# Side-chain swaps in a minibinder against RuvC

The target is the crossover junction endodeoxyribonuclease RuvC from the Bacteroidota/Chlorobiota group: MIILGVDPGTLFTGYAVLSGVNEKLELLSYDVIKIPAKNKLPLRLKQIYDSLVDVIEEYKPDEFAIETAFYGKNVQSTLKLGHARGVSILAAVNKQIPTTEYSPREVKKSVSGLGAASKDQVRFMVCSILKLKADTLPKSADISDAIAVALCHHNKLLGGGVKKNKSNSWESYVKENPKKVKIQKP

The starting design is a 67-residue minibinder: RNPGGYTEAEDAELGRLVRTRFERFMANPGANNAAARDYLEKLRDFLVESDAAQRMVDELLREVARR

Computed backbone of the complex, before any changes:
């Protein structure tokens, strides 16, 4: 099962391609779609769409998951977030890939057990679940958030059993690995 | 053309795609019969306009029932 996870944004759109085979999770690809500052909104949206189509054609994901972030700082920022999300969804639908939307709270709870987890906590849990060293991923929150969306969807497809009944929360991880954790404020 | 605007070749490819995606889902050890039925219904609902996809979902649901 290959999942494309997307964290949509007006300046940067993060994506991650996650493979789950025989209980082994593997991160096949991740990046941030960077849009030239000179481009007006229609061309920026086209670039998001075209970039995601290229990723879909290369990795042929079976499922697409995207974070539903509604609230920018103002009305214009909120509308631009909606546009970025819409073209991202359209790229998947045009390639006949089922789409699923998750709230930030659902994603954070699925990955860390905490609906209000900080970006640093989300990044830490993503690296822990995928068995990556902390310096393997760029520090961009767009990348770690996109990976978290893909992981959330993986957990949902399997009925969520690992998340609800297993010690994979931040709190459980800290108890089991006290020497490995730099505790960060929530 | 089919009602969803698919050519016959496109429709047939969607039917094969349903089988491929189901097989990949079932390769996961966590994929039980209840999860498999839920996934097939998700594909059915997404590909509502593809006759071949609908027939493939029905076939795969019968396969799940025999397990």
């Amino acid at each position: 099962m290959i999942i494309l996870g997307v964290d949509p944004g007006t300046l940067f759109t993060g994506y991650a391609v996650l493979s789950g085979v025989n209980e082994k999770l593997e991160l096949l690809s991740y990046d941030v779609i960077k849009i030239p500052a000179k481009n007006k909104l229609p061309l920026r949206l086209k670039q998001i769409y075209d970039s995601l189509v290229d990723v879909i054609e290369e990795y042929k994901p079976d499922e697409f998951a995207i974070e539903t972030a509604f609230y920018g700082k103002n009305v214009q920022s909120t509308l631009k977030l909606g546009h970025a999300r819409g073209v991202s969804i359209l790229a998947a639908v045009n390639k006949q890939i089922p789409t699923t939307e998750y709230s930030p709270r659902e994603v954070k709870k699925s990955v860390s057990g905490l609906g209000a987890a900080s970006k640093d906590q989300v990044r830490f849990m993503v690296c822990s679940i995928l068995k990556l060293k902390a310096d393997t991923l760029p520090k961009s929150a767009d990348i770690s958030d996109a990976i978290a969306v893909a992981l959330c969807h993986h957990n949902k497809l399997l009925g969520g059993g690992v998340k609800k009944n297993k010690s994979n929360s931040w709190e459980s991880y800290v108890k089991e690995n006290p020497k490995k954790v730099k505790i960060q404020k929530p | 053309r089919n009602p969803g605007g698919y050519t016959e070749a496109e429709d047939a490819e969607l039917g094969r795609l349903v089988r491929t995606r189901f097989e990949r889902f079932m390769a996961n050890p966590g994929a039980n019969n209840a999860a498999a039925r839920d996934y097939l219904e998700k594909l059915r609902d997404f590909l509502v306009e593809s006759d071949a996809a609908q027939r493939m979902v029905d076939e795969l649901l019968r396969e799940v029932a025999r397990r």

The site on RuvC includes two acidic neighbours, D62 and E63, and a largely nonpolar patch where V93, I97 and P98 sit alongside the polar Q96. The target also offers the hydrophobic M1, L157 and L158, and a loop carrying N22 and E23. The binder meets this surface with its first two helices and nearby loops.

Every structure and every effect on binding described here is computed, not measured. Each mutant is made from the best design so far and compared with it.

## Facing the acidic pair

Does binding go down with the binder swap R21N? Yes, predicted binding falls sharply. R21, on helix 1, lies against the target's D62 and hydrogen bonds to the backbone of its Q96. With asparagine, the binder cannot be placed reliably, so the new contacts are unknown. A short, neutral side chain probably cannot span both partners.

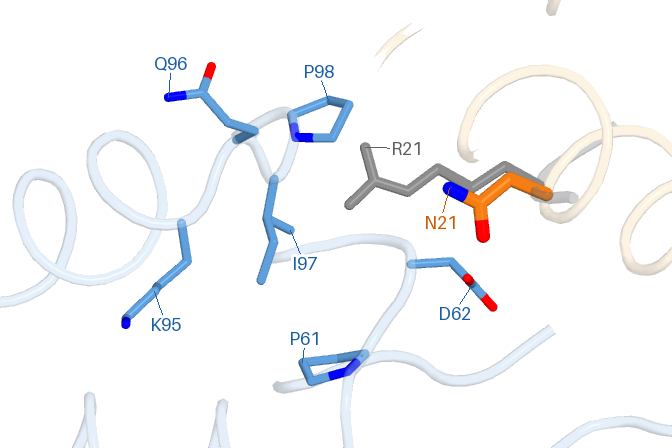
R21N overlaid on the earlier pose near target D62 and Q96, with the old side chain gray, the new one orange and target residues blue. In every panel, a dashed line is a polar contact in that particular model; only those that persist from model to model count as bonds in the text.

Is binding gained or reduced with K42Q? It is predicted to be reduced. K42, on helix 2, forms a salt bridge with the target's E63 and a hydrogen bond with its T100. Glutamine can hydrogen bond but has no charge to pair with an acid. That may explain the loss, though the mutant's position is too uncertain to confirm it.

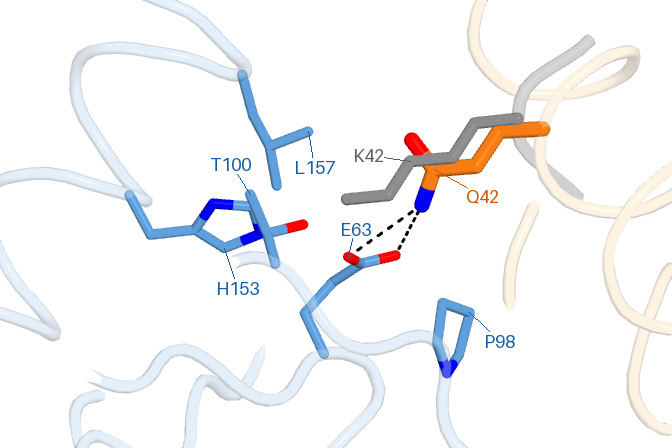
K42Q beside target E63, P98 and T100.

Is R24H worth pursuing? No, it is expected to bind far worse. R24 reaches from helix 1 to form a salt bridge with the target's D62. The mutant yields no dependable model of the complex, but histidine is shorter and mostly uncharged at neutral pH, making it an unlikely substitute in that bridge.

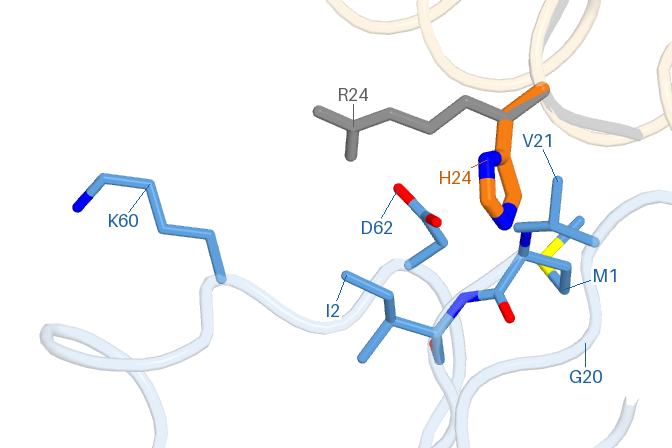
R24H overlaid on the earlier pose, with target M1, K60 and D62.

## Along helix 1 and beyond

Does F25L disrupt the binder's association with RuvC? No, predicted association improves, and the swap is carried forward. On helix 1, both the old phenylalanine and the new leucine rest against the target's M1 and L157. The contacts alone do not explain the gain, although the smaller leucine may fit this hydrophobic surface more comfortably.

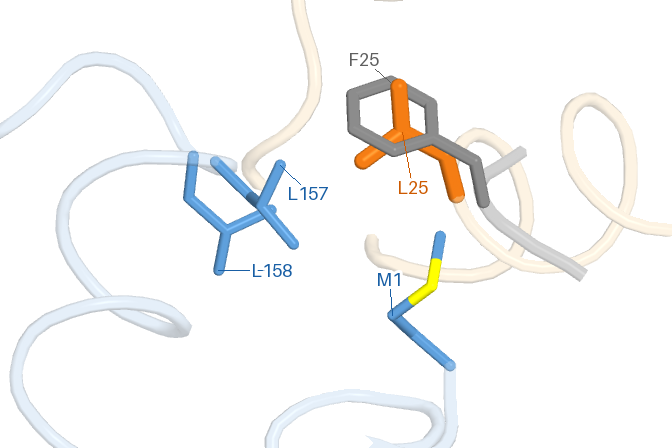
F25L beside target M1, L157 and L158.

Do L14R and G30R together affect binding? They seem to: modelled binding improves, and both join the best design so far. On helix 1, R14 keeps leucine's contact with the target's Q96 and adds a hydrogen bond to it. In the following loop, G30 only grazes target E23 and L158, whereas R30 settles against the acidic E23.

Meanwhile, binder Y6 loses its hydrogen bond to target Q96, and binder P29 loses contact with target N22. The trade appears favorable, but neither swap can be credited separately.

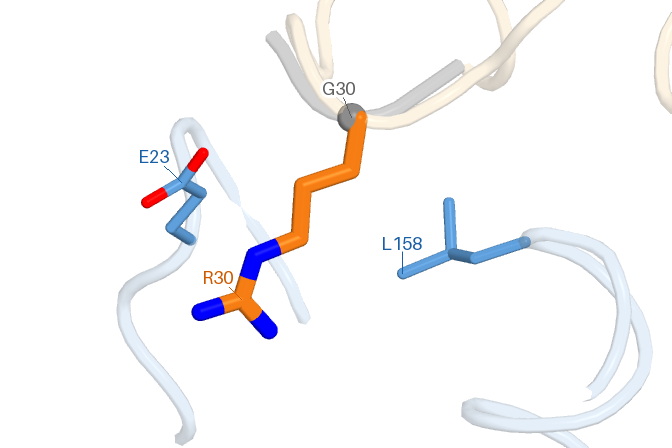
G30R near target E23 and L158.

## Across the two helices and their connecting loop

Would a mutant with R21H and F46Y bind better or worse than the best design so far? Far worse, by prediction. At this stage R21 has a salt bridge to target D62 as well as its earlier contacts. F46, on helix 2, nestles against the target's V93, Q96, I97 and P98.

Histidine could break the bridge, and tyrosine could bring a hydroxyl into largely nonpolar surroundings. The mutant has no trustworthy placement, and the pair tells us little about F46Y alone.

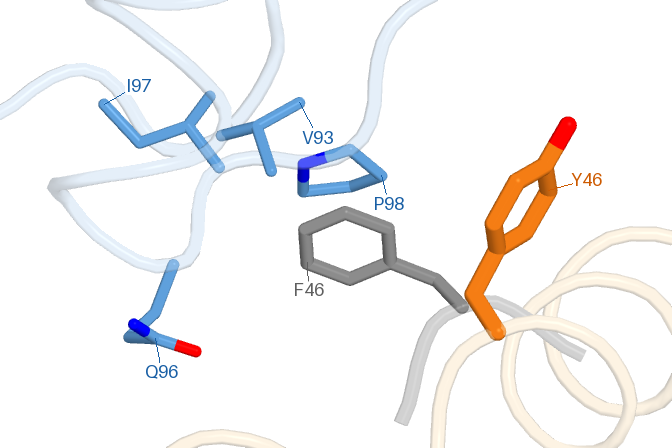
F46Y overlaid on the earlier pose among target V93, Q96, I97 and P98.

Does binding drop after R24Q? Yes, the computed drop is large. Arginine's packing and salt bridge with target D62 give way to glancing contact with target M1 and D62. Binder R21 also trades its hydrogen bond to the target's Q96 backbone for one to the D62 backbone, and binder F46 loses target V93. Together with R24H, this suggests that position 24 needs both reach and positive charge.

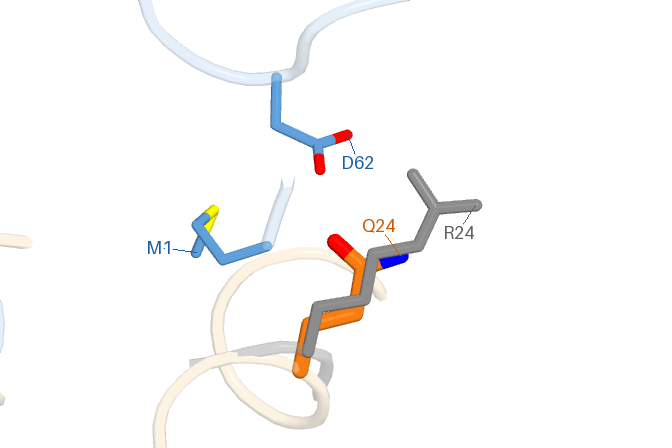
R24Q beside target M1 and D62.

Is binding gained or reduced with Y39F plus L43E? It is greatly reduced in the prediction. Both positions lie on helix 2, where Y39 contacts the target's M1, E63 and L157 and hydrogen bonds to E63, while L43 just brushes target P98.

The new arrangement is uncertain. Phenylalanine lacks the hydroxyl for that hydrogen bond, and glutamate brings negative charge toward an already acidic site, so either swap or both could be responsible.

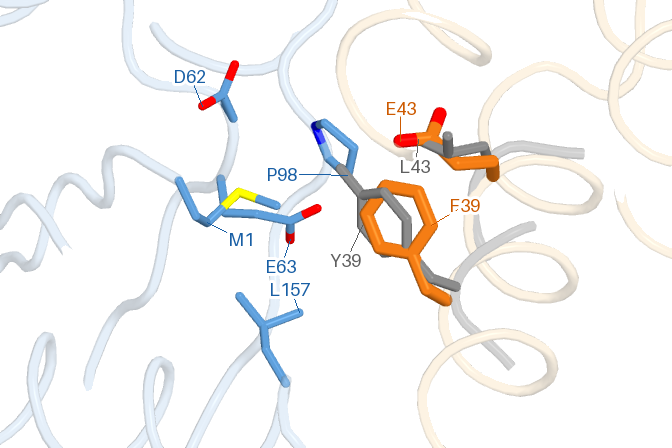
Y39F and L43E with target M1, E63, P98 and L157.

Is L25F, which restores the starting residue, worth pursuing? No, it is predicted to bind worse. In the best design so far, L25 leans on target L157, while phenylalanine touches target M1 as well. Touching more residues need not mean fitting better: leucine comes out ahead both with and without R14 and R30 in the binder.

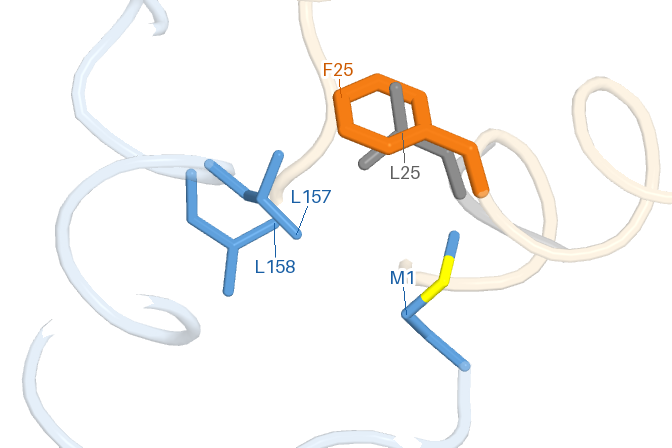
L25F next to target M1, L157 and L158.

Do P29A and K42I disrupt association? Yes, modelled association suffers badly. The binder's loop residue P29 sits against target E23, while K42 bridges to target E63, hydrogen bonds to T100 and here also touches P98. No reliable complex emerges for the mutant. Isoleucine cannot make lysine's polar interactions and alanine may loosen the loop, but their effects cannot be separated.

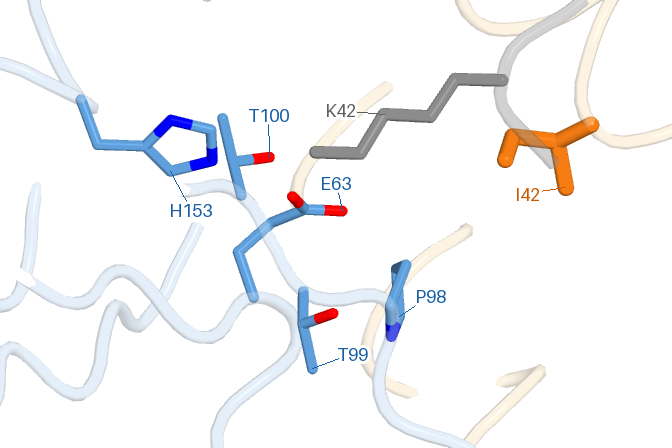
K42I overlaid on the earlier pose near target E63, P98 and T100.

## Around the target's Q96, E63 and D62

Does L47F affect how the binder holds RuvC? It seems to: predicted binding improves, and the swap is kept. L47, in the loop just after helix 2, scarcely reaches the target's Q96, whereas phenylalanine lies against it. The broad ring probably closes a gap that leucine leaves open.

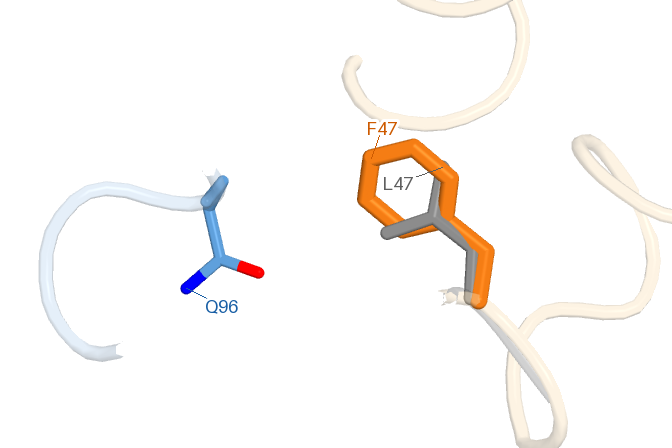
L47F beside target Q96.

Would Y39M bind better or worse than the best design so far? It is expected to bind much worse. Methionine only skims the target's M1, E63 and L157, and tyrosine's hydrogen bond to E63 disappears. Binder R21 also loses its salt bridge to target D62.

Binder K42 and L43 gain contact with target P98, evidently without making up the difference. Tyrosine seems suited to this mixed surface, offering a ring to the hydrophobic residues and a hydroxyl to the acid.

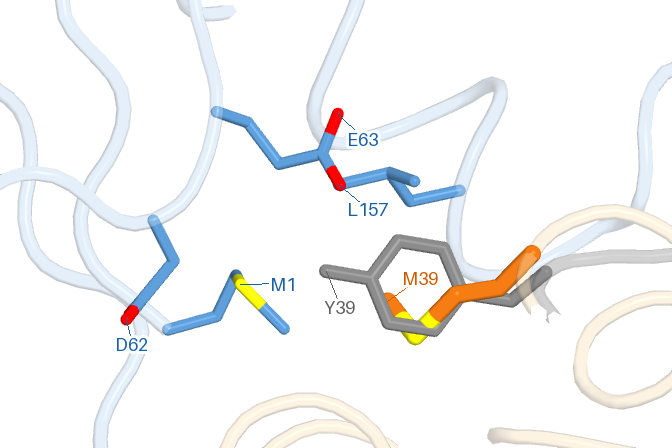
Y39M among target M1, D62, E63 and L157.

Does binding go down with R21H alone? Yes, predicted binding falls steeply. Histidine touches the target's D62 and P98, but makes neither arginine's salt bridge to D62 nor its hydrogen bond to the Q96 backbone. Binder R24 and L43 gain packing against target D62 and P98, respectively. That packing appears to be a poor replacement for the polar links, and R21H is costly even without F46Y.

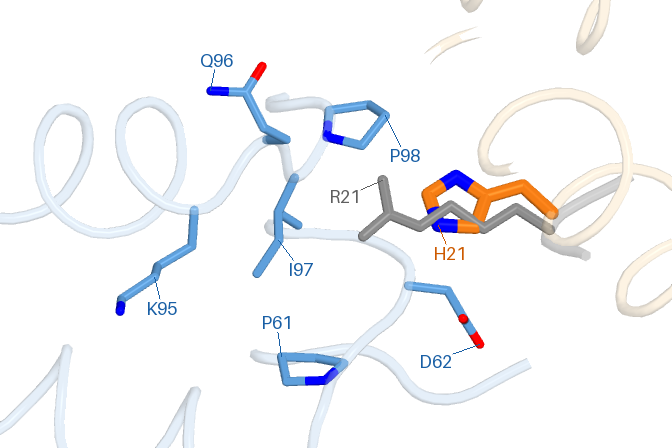
R21H with target D62, Q96 and P98.

## The loop between the helices

Is binding gained or reduced with P29M? The model has it strongly reduced. Proline rests against the target's E23, and with methionine the binder has no well-defined position on RuvC. Because proline restricts the backbone, its value may lie in shaping the loop as much as in its own contact.

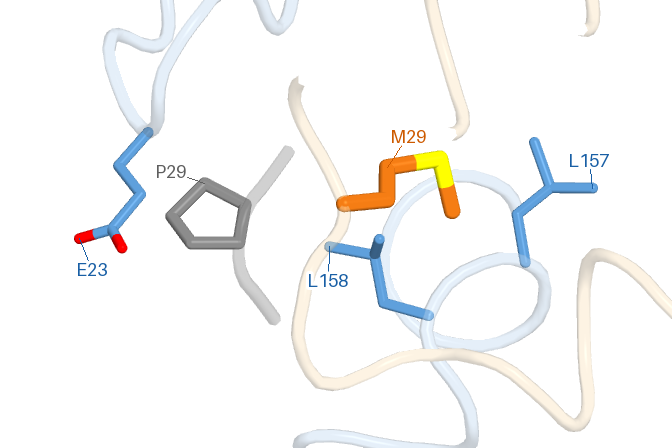
P29M overlaid on the earlier pose near target E23, L157 and L158.

Is the mutant with P29Y and A31Y worth pursuing? No, its computed binding is far weaker. In place of proline's contact with target E23, Y29 lies against the target's M1, H154, L157 and L158 and hydrogen bonds to H154. A31 only grazes target L158, and Y31 finds no lasting partner.

Elsewhere, binder R21 loses its salt bridge to target D62, and binder N28 comes off target L158. Accommodating the bulkier loop may disturb the wider interface, though neither tyrosine can be blamed individually.

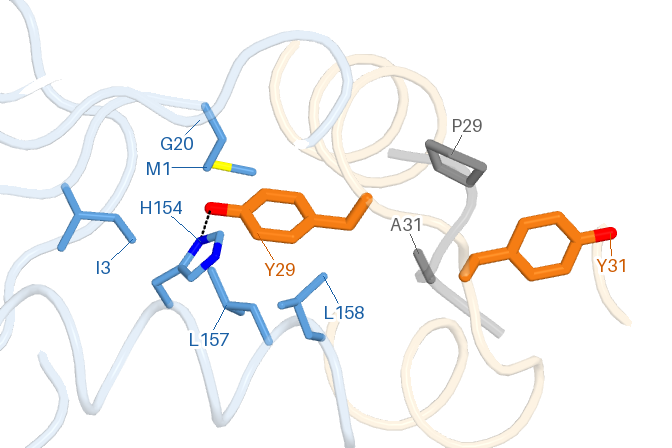
P29Y and A31Y, with the earlier binder overlaid on the new pose, near target M1, H154, L157 and L158.

## From the acidic pair to the target's Q96

Do R21F and Y39W disrupt association? Yes, severely, according to the prediction. Phenylalanine cannot reproduce R21's salt bridge to target D62 or its hydrogen bond to the target's Q96 backbone. Tryptophan is bulkier than Y39, which fits against target M1, E63 and L157, and lacks the hydroxyl that bonds to E63. Either change could matter, and the modelled complex is too uncertain to say more.

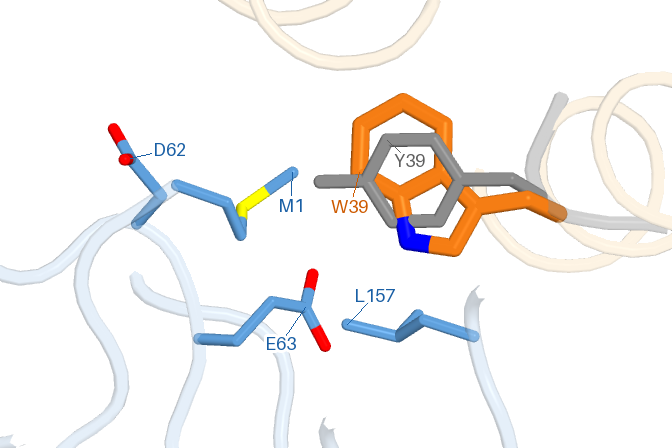
Y39W overlaid on the earlier pose with target M1, D62, E63 and L157.

Does F47Q affect binding? It seems to: predicted binding weakens. Glutamine replaces the ring's packing against target Q96 with a hydrogen bond, and binder R14 stops packing against Q96 too. New hydrogen bonds also link binder R21 to the target's D62 backbone and binder K42 to target H153. Covering Q96 may be worth more than these bonds, which must compete with water.

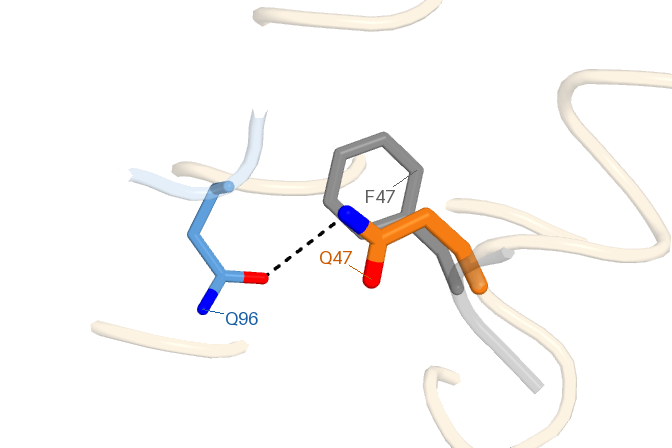
F47Q beside target Q96.

## What RuvC wants from a binder

The best design overall carries L14R, F25L, G30R and L47F, and is predicted to bind far better than the start, with a confidently modelled interface.

Its sequence is: RNPGGYTEAEDAERGRLVRTRFERLMANPRANNAAARDYLEKLRDFFVESDAAQRMVDELLREVARR

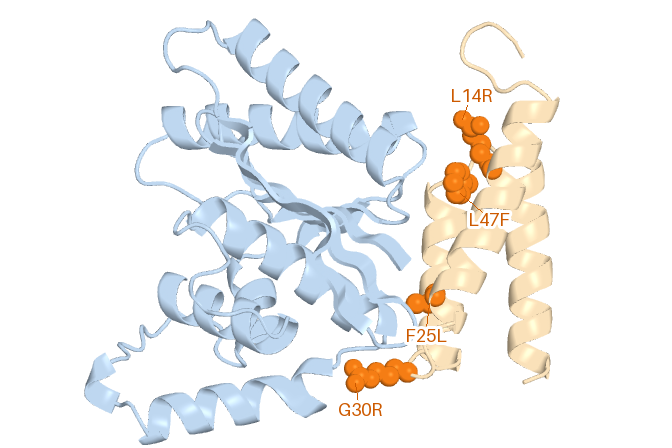
The whole final complex, with RuvC pale blue, the binder pale orange and the side chains changed by L14R, F25L, G30R and L47F as orange spheres.

The predictions favor long, positively charged side chains facing the acidic pair: binder R21 and R24 at target D62, and binder K42 at target E63. They also favor tyrosine at binder position 39, where it hydrogen bonds to target E63 while lying against M1 and L157.

Around those anchors, the preferred binder has leucine at 25 against target L157, proline at 29 in the loop, and phenylalanine at 47 over target Q96. Binder F46 covers the patch from target V93 to P98, though it is never changed alone. Arginines at binder positions 14 and 30 are favored as a pair, with only R14 keeping a clear contact in the final model.

The predictions argue against giving up charge at binder positions 21, 24 or 42, replacing Y39 or P29, or trading the ring at 47 for a polar amide. Above all, they favor keeping the salt bridges and close packing intact over collecting new contacts at their expense.